# Minibinder mutations against SycN from Thalassospira

The target was the type III secretion chaperone SycN from Thalassospira.

Target sequence: MVVNWIEETLKRFGEEIGIENLGLSELADGRNGLVLDFDDGERSVCFEQAGDDLLVYLSRHIQHVDDAKLAEALSFGNYKNTRTAGIQAALRGENTLVFLTRISAAQVSHIKLEQSLELLQSAHEALDGR

Starting minibinder: STKRIYIEITFIGGLAINYVGDDDVQVMASIDDDGYIQLYILLNGKLYHVEISLDDIDEDTNTIEVELDGVIFVFTFKNV

This is the structural model for those sequences.
């Protein structure tokens, strides 16, 4: 039996950002997830339960995608500075860059979620400074 | 001998998520509106961009081989 802290963790996260009863729900394609849009859709935070893991995504629209930026984004995933779930770079469509990480449902907590989001945000900010 | 690298790419919600691969290689992918996968492969500090038609993926194994700089990549795609 796997202890599942996802519901409590997301509810607490929602309270900190002003959203009551935040939680995962069934998306149109059947996935169990949640999408939060910020800054008029320029940034999104997404959560998805994939088996025993919580996937945490932070995405941004990029005005100009070039090879140097993509190579740098990929290099973040090659750098071993996190636990087993590491950061992975992904691309949605042509112009949305995503960094994501994975948290075991048994290990998810308010602190772990905040640390994960801060790390993903730092990756995006490092690319902006280029 | 020719090095072979096996990489599994799973598309979840339109995102390519690499669950199994080689620590020396990083990959990201997207599927465009025309049915092509755009692969970006960082190998030895150099970025390669490869376009793959979904029609070229082996229907029996869900794989395709891509040779770059003397290395053969065997990509397996899930949830395409």
């Amino acid at each position: 039996m796997v202890v599942n802290w996802i519901e409590e963790t997301l509810k607490r996260f929602g309270e900190e950002i002003g959203i009551e009863n935040l939680g995962l729900s069934e998306l149109a394609d059947g996935r169990n997830g949640l999408v939060l849009d910020f800054d008029d859709g320029e940034r999104s935070v997404c959560f998805e339960q994939a088996g025993d893991d919580l996937l945490v995504y932070l995405s941004r629209h990029i005005q100009h995608v070039d090879d140097a930026k993509l190579a740098e984004a990929l290099s973040f995933g090659n750098y071993k500075n996190t636990r087993t779930a590491g950061i992975q770079a992904a691309l949605r469509g042509e112009n949305t860059l995503v960094f994501l990480t994975r948290i075991s449902a048994a290990q998810v907590s308010h602190i772990k979620l905040e640390q994960s989001l801060e790390l993903l945000q730092s990756a995006h900010e490092a690319l902006d400074g280029r | 001998s020719t090095k072979r690298i096996y990489i599994e790419i799973t598309f979840i919600g339109g995102l390519a998520i690499n669950y199994v691969g080689d620590d020396d290689v990083q990959v990201m992918a997207s599927i465009d509106d025309d049915g092509y996968i755009q692969l970006y492969i960082l190998l030895n500090g150099k970025l390669y961009h490869v376009e793959i038609s979904l029609d070229d993926i082996d229907e029996d194994t869900n794989t395709i081989e891509v040779e770059l700089d003397g290395v053969i990549f065997v990509f397996t795609f899930k949830n395409v």

Every structure and binding outcome described here was predicted by computation rather than measured.

## L15->I + L47->E

The variant L15->I + L47->E was predicted to impair binding, so the starting design remained the incumbent. In the binder's second strand, isoleucine reached the same target residues as leucine had: Y57, R92 and V98. In the fifth strand, L47 had rested against D67 and A71 on a target helix, and glutamate kept only A71. Elsewhere, binder S30 picked up target L91 and binder H49 picked up D67, while binder A16 lost its backbone hydrogen bond to target Q88.

Placing a carboxylate near an aspartate could have been costly, but so could putting a beta-branched side chain at position 15. The pair did not separate these possibilities.

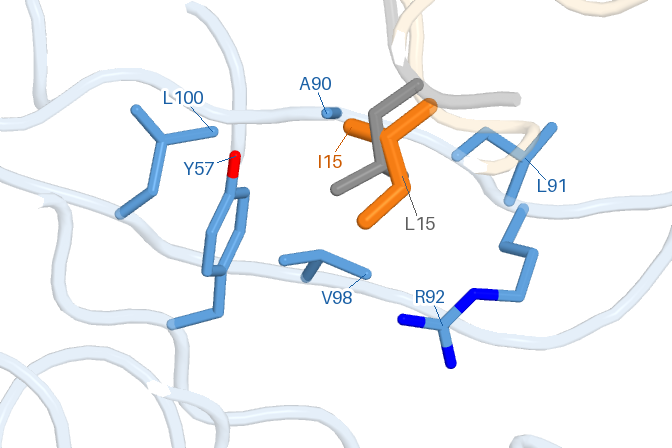
The L15->I site with target Y57, A90, L91, R92, V98 and L100, showing the old side chain in gray, the new one in orange and target residues in blue. These views use one predicted model apiece and draw its polar contacts as dashes; the discussion ignores those that don't recur across predictions.

## N18->A + D23->P

Predicted affinity was higher with N18->A + D23->P, and this variant became the incumbent. In the binder's second strand, N18 had only grazed target Q88. A18 made a backbone hydrogen bond to it, replacing the one from binder A16. In the following loop, D23 had been at the fringe of target N78, whereas proline lay against target Y79.

Alanine's methyl cannot form a hydrogen bond, so any benefit at position 18 may have come from letting the main chain settle closer. Proline restricts a loop and offers a nonpolar ring to a tyrosine. Either could have contributed.

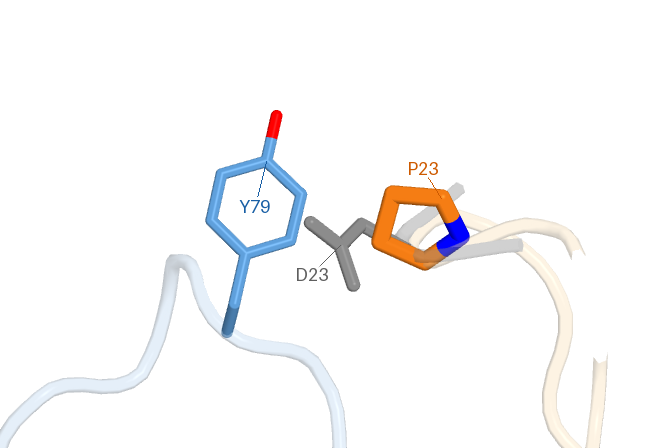
The D23->P mutation beside target Y79.

## I12->V + A18->I

Combining I12->V with A18->I gave a variant that scored below the incumbent and was dropped. In the binder's first strand, valine preserved the contact with target R31 despite being a carbon shorter. I18 kept the backbone hydrogen bond to target Q88 and added side-chain packing against it. The contacts therefore did not explain the loss. Thinner coverage of R31 and crowding near Q88 were both possible.

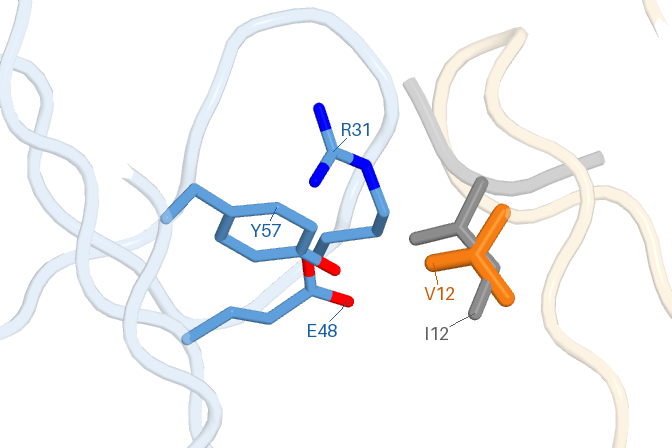
The I12->V mutation with target R31, E48 and Y57.

## L43->R

L43->R was predicted to be beneficial and was carried forward. Neither side chain at this position in the binder's fourth strand made a persistent contact with the target, although nearby binder L47 regained a contact with target A71 seen in the starting design. The effect was presumably indirect. Arginine might have suited the local surface better, or complemented the target's net negative charge from a distance.

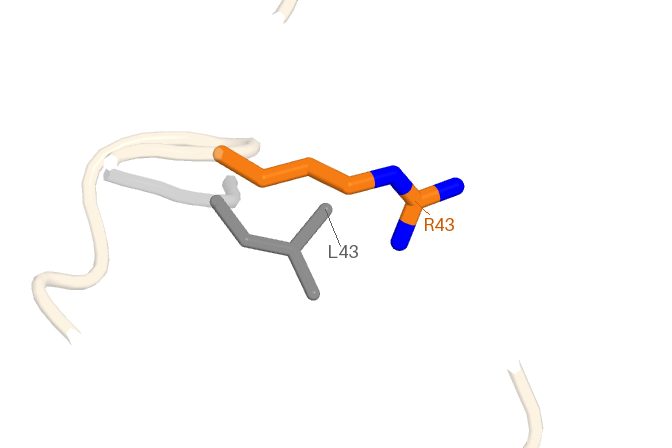
The L43->R site, with no target residue near enough to be drawn.

## S30->Y

S30->Y scored above the incumbent and replaced it. From the binder's third strand, serine had reached only target L91. Tyrosine kept that contact and extended to G93 and E94 in the adjoining target loop, and binder M28 recovered its contact with L91.

An aromatic ring can cover a leucine and lie close to the backbone at a glycine, while its hydroxyl remains compatible with polar surroundings. That wider coverage was the likely source of the predicted gain.

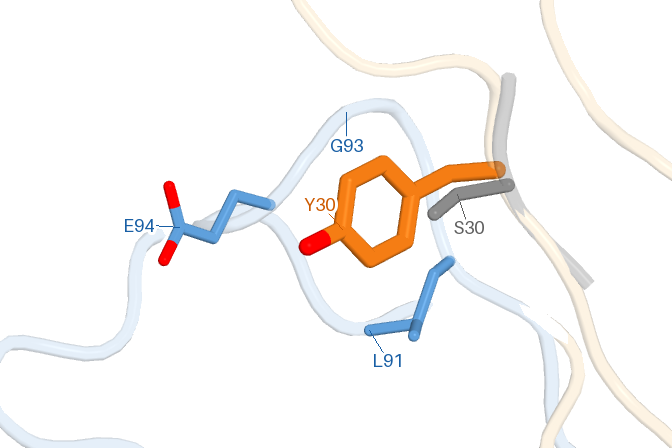
The S30->Y mutation with target L91, G93 and E94.

## M28->K

With M28->K, predicted affinity was far lower, and the mutation was rejected. Methionine, also in the binder's third strand, had occupied a nonpolar patch between target helix residues L70 and L74 and target strand residues A89, A90 and L91. The lysine variant could not be placed reliably on the target, so its contacts could not be interpreted. Lysine is similarly long and flexible, but burying its charge would mean shedding water with no acidic partner in that patch, which probably explained the result.

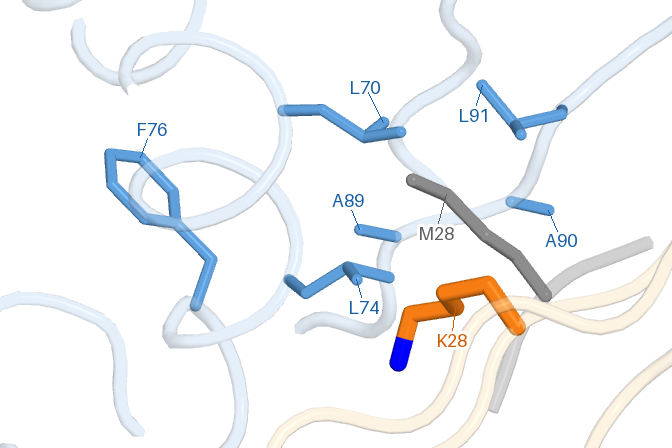
The M28->K site with target L70, L74, F76, A89, A90 and L91.

## Y19->R

Y19->R was predicted to be neutral, and the incumbent stayed. Tyrosine in the binder's second strand had hydrogen-bonded to target R102, while arginine found no lasting partner. Losing the bond and introducing a like charge nearby cost nothing evident. Perhaps water could replace the tyrosine hydroxyl and the flexible arginine could turn away.

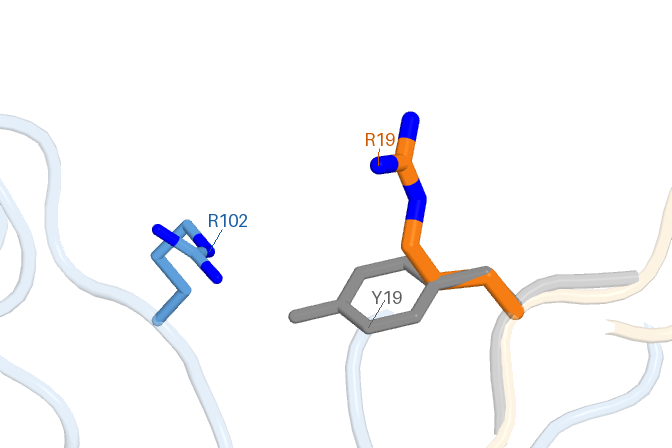
The Y19->R mutation and target R102.

## V20->A

The V20->A variant scored level with the incumbent and was not retained. Neither valine nor alanine at this second-strand position engaged the target consistently. Neighboring binder Y19 lost its hydrogen bond to target R102, a further sign that this bond contributed little.

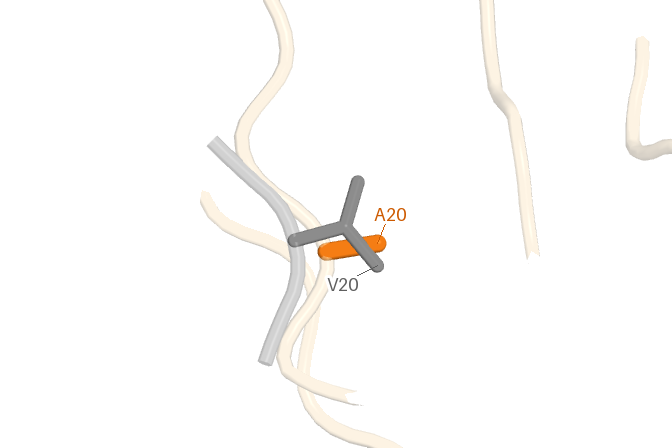
The V20->A site, where no target residue lies close enough to appear.

## G13->L

G13->L was expected neither to help nor to hurt, and glycine was kept. In the loop between the binder's first two strands, G13 had only brushed target D29, R31 and R92. Leucine packed against target L27 and D29 and made a backbone hydrogen bond to R92. These additions brought no net benefit, possibly because they were offset by losing glycine's freedom to adopt turn conformations.

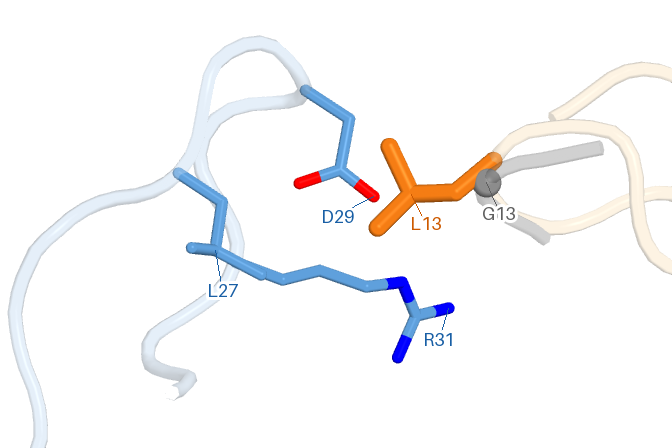
The G13->L mutation with target L27, D29 and R31.

## L15->Y

Predicted affinity fell with L15->Y, which was discarded. In the incumbent, binder L15 nestled among target Y57, A90, L91, R92 and V98. Tyrosine retained only R92 and V98. The larger side chain thus covered less of the site, suggesting that a rigid ring could not follow the contour that leucine filled. The earlier isoleucine variant was consistent with a shape preference here, though it had carried a second mutation.

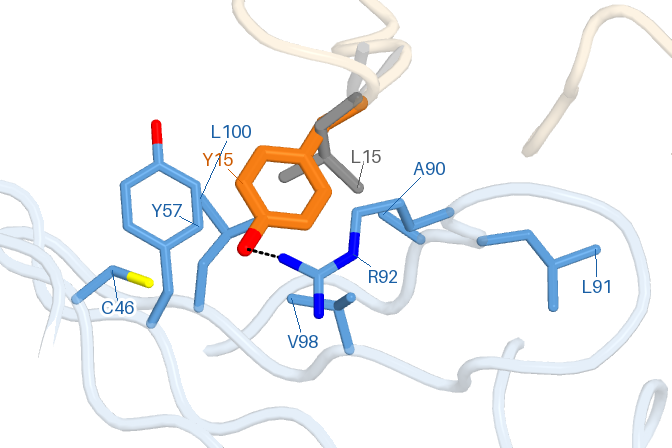
The L15->Y mutation among target C46, Y57, A90, L91, R92, V98 and L100.

## A16->V + Y40->T

Together, A16->V + Y40->T were predicted to be strongly deleterious and were not adopted. In the binder's second strand, A16 had skimmed target A90 and L91, and valine skimmed only A90. In the fourth strand, Y40 had spanned target L70 and L91, but threonine reached only L70. Binder H49 gained packing and a hydrogen bond with target D67, which did not compensate.

Removing the ring may have opened a gap in the nonpolar center of the interface. Valine could equally have hindered the close approach of the second strand, so neither mutation could be blamed alone.

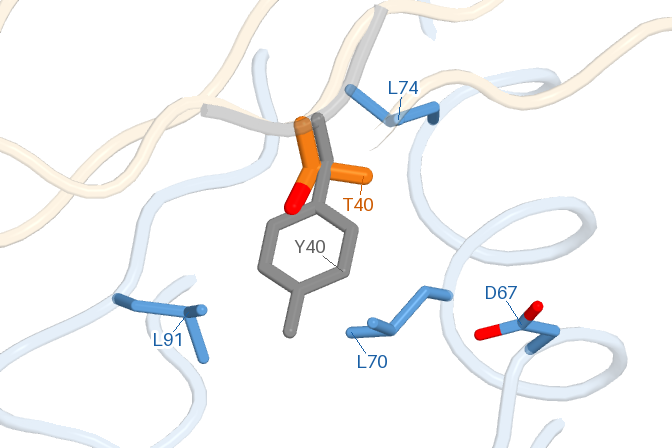
The Y40->T mutation with target D67, L70, L74 and L91.

## Y30->I + H49->K

The pair Y30->I + H49->K was expected to hurt binding, leaving the incumbent in place. Isoleucine at binder position 30 still met target L91 but no longer covered G93 or E94, and binder Y40 lost its contact with L91. In the binder's fifth strand, H49 had lacked a stable partner, whereas lysine lay against target D67 and formed a salt bridge.

An exposed salt bridge often yields little, because both charges are already well solvated. Lost aromatic coverage was a plausible cause, in keeping with S30->Y, although lysine's own effect was not isolated.

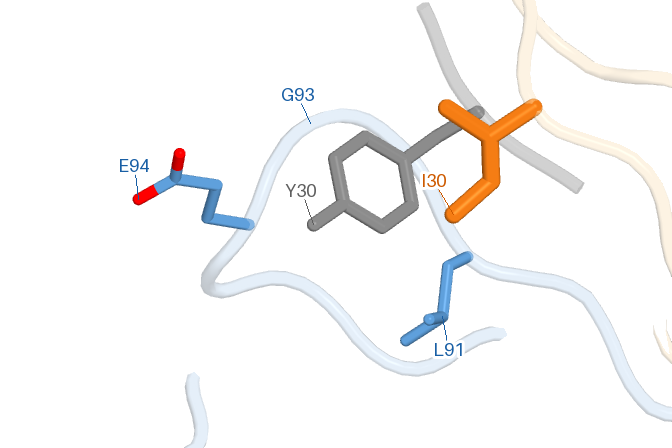
The Y30->I mutation beside target L91, G93 and E94.

## Y40->F

Y40->F left predicted affinity essentially unchanged, and tyrosine stayed. Phenylalanine bridged target L70 and L91 just as binder Y40 had. The hydroxyl therefore appeared dispensable, with the ring providing the useful surface against these leucines.

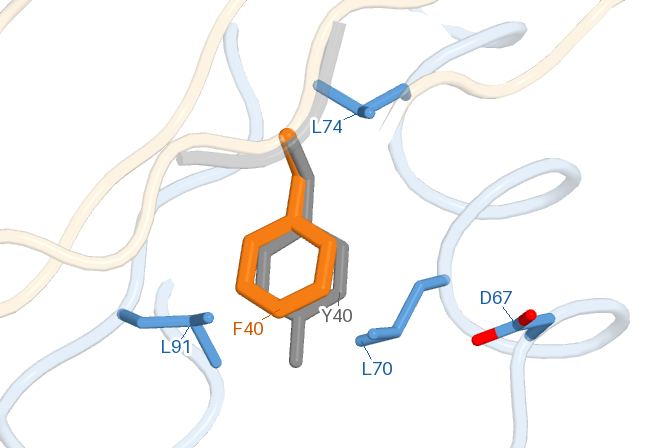
The Y40->F mutation with target D67, L70, L74 and L91.

## P23->D

The reversion P23->D was predicted to be neutral, so proline remained in the binder loop. Aspartate now lay against target Y79 as proline had. In this background, the contact did not need a ring. This pointed to N18->A as the likelier source of the earlier gain, although the binder had acquired other mutations since then.

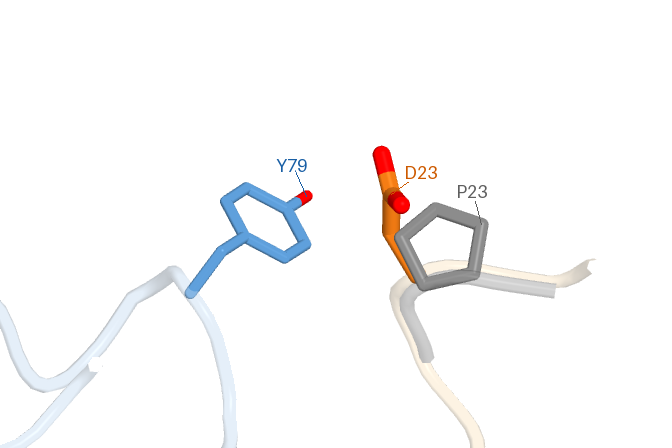
The P23->D mutation next to target Y79.

## M28->A + T63->K

M28->A + T63->K scored about the same as the incumbent and was not carried forward. Alanine at binder position 28 kept target L91 but gave up L70, L74, A89 and A90. Position 63, in the binder's sixth strand, had no sustained target contact as either threonine or lysine.

The contacts did not account for this tolerance. Unless K63 offset a loss indirectly, methionine's reach was not essential, and the trouble with K28 had more likely been the added charge than the missing methionine.

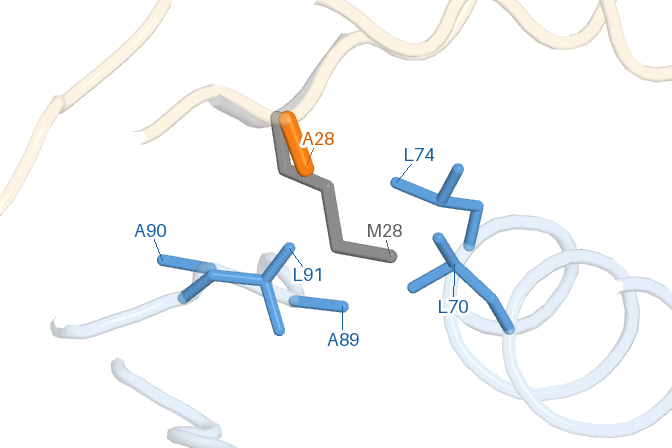
The M28->A mutation with target L70, L74, A89, A90 and L91.

## D24->V

D24->V was predicted to weaken binding and was set aside. Aspartate in this binder loop had hovered near target N78, Y79 and K80, while valine settled against Y79 alone. Aspartate may have offered a loose attraction to K80, or suited the turn better than a beta-branched residue. In either case, the new nonpolar contact was not enough.

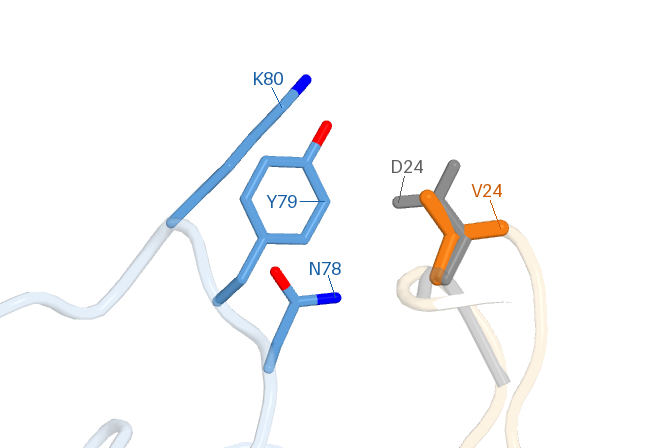
The D24->V mutation near target N78, Y79 and K80.

## M28->Y

The M28->Y variant scored far below the incumbent and was rejected. Tyrosine kept target L70, L74, A90 and L91, lost A89, and hydrogen-bonded to the L91 backbone. Binder A18 also gained a backbone hydrogen bond to target R102. However, binder L15 lost target A90 and V98, and binder Y30 lost target L91.

The ring seemed to act as a wedge, disturbing the packing around it. Taken with the lysine and alanine variants, this suggested a site more tolerant of empty space than of charge or rigid bulk.

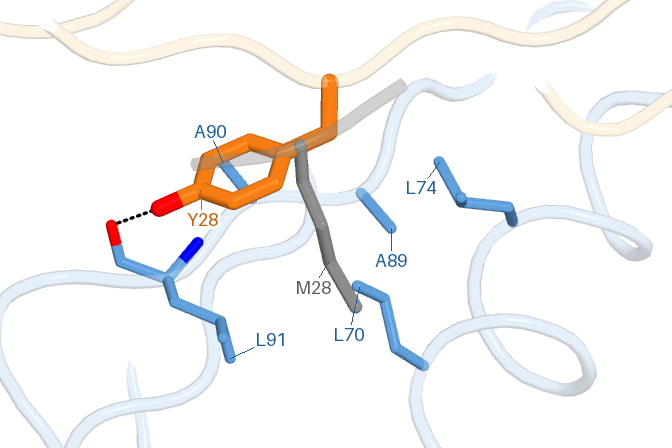
The M28->Y mutation among target L70, L74, A89, A90 and L91.

## The resulting design

The best design carried N18->A + D23->P + S30->Y + L43->R. Its predicted affinity was far higher than that of the starting design, and its interface was modelled with confidence.

Final sequence: STKRIYIEITFIGGLAIAYVGDPDVQVMAYIDDDGYIQLYILRNGKLYHVEISLDDIDEDTNTIEVELDGVIFVFTFKNV

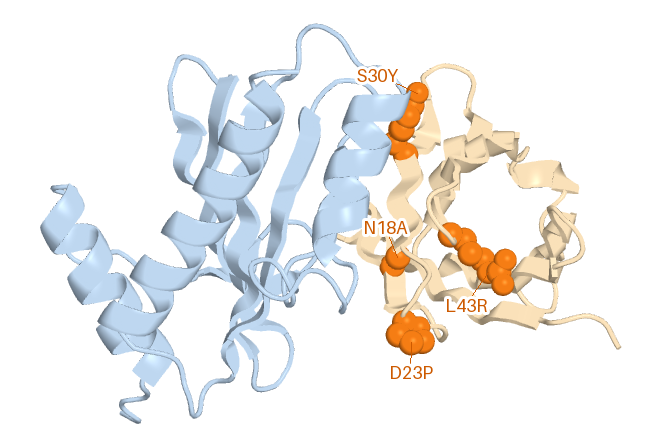
The whole final complex, with the target in pale blue, the binder in pale orange and the side chains that differ from the start as orange spheres.

## What SycN wants from a binder

The predictions favored a binder sheet covering the largely nonpolar surface around target L70, L74 and L91. On the binder, they favored leucine at 15, an uncharged residue such as methionine or possibly alanine at 28, tyrosine at 30 to reach the target's G93 loop, and an aromatic ring at 40. Binder Q26, L42 and L47 lined the target helix, and I12 met target R31, though none was tested alone.

At the margins, the models favored alanine at binder position 18, with its backbone bond to target Q88, aspartate over valine at 24, and arginine at 43, apparently for indirect reasons. Positions 13, 19, 20 and 23 tolerated the substitutions tried.

The clearest things to avoid were lysine or tyrosine at binder position 28, tyrosine at 15, and the combination of valine at 16 with threonine at 40. New hydrogen bonds or a salt bridge did not rescue predicted binding when the central packing was disturbed.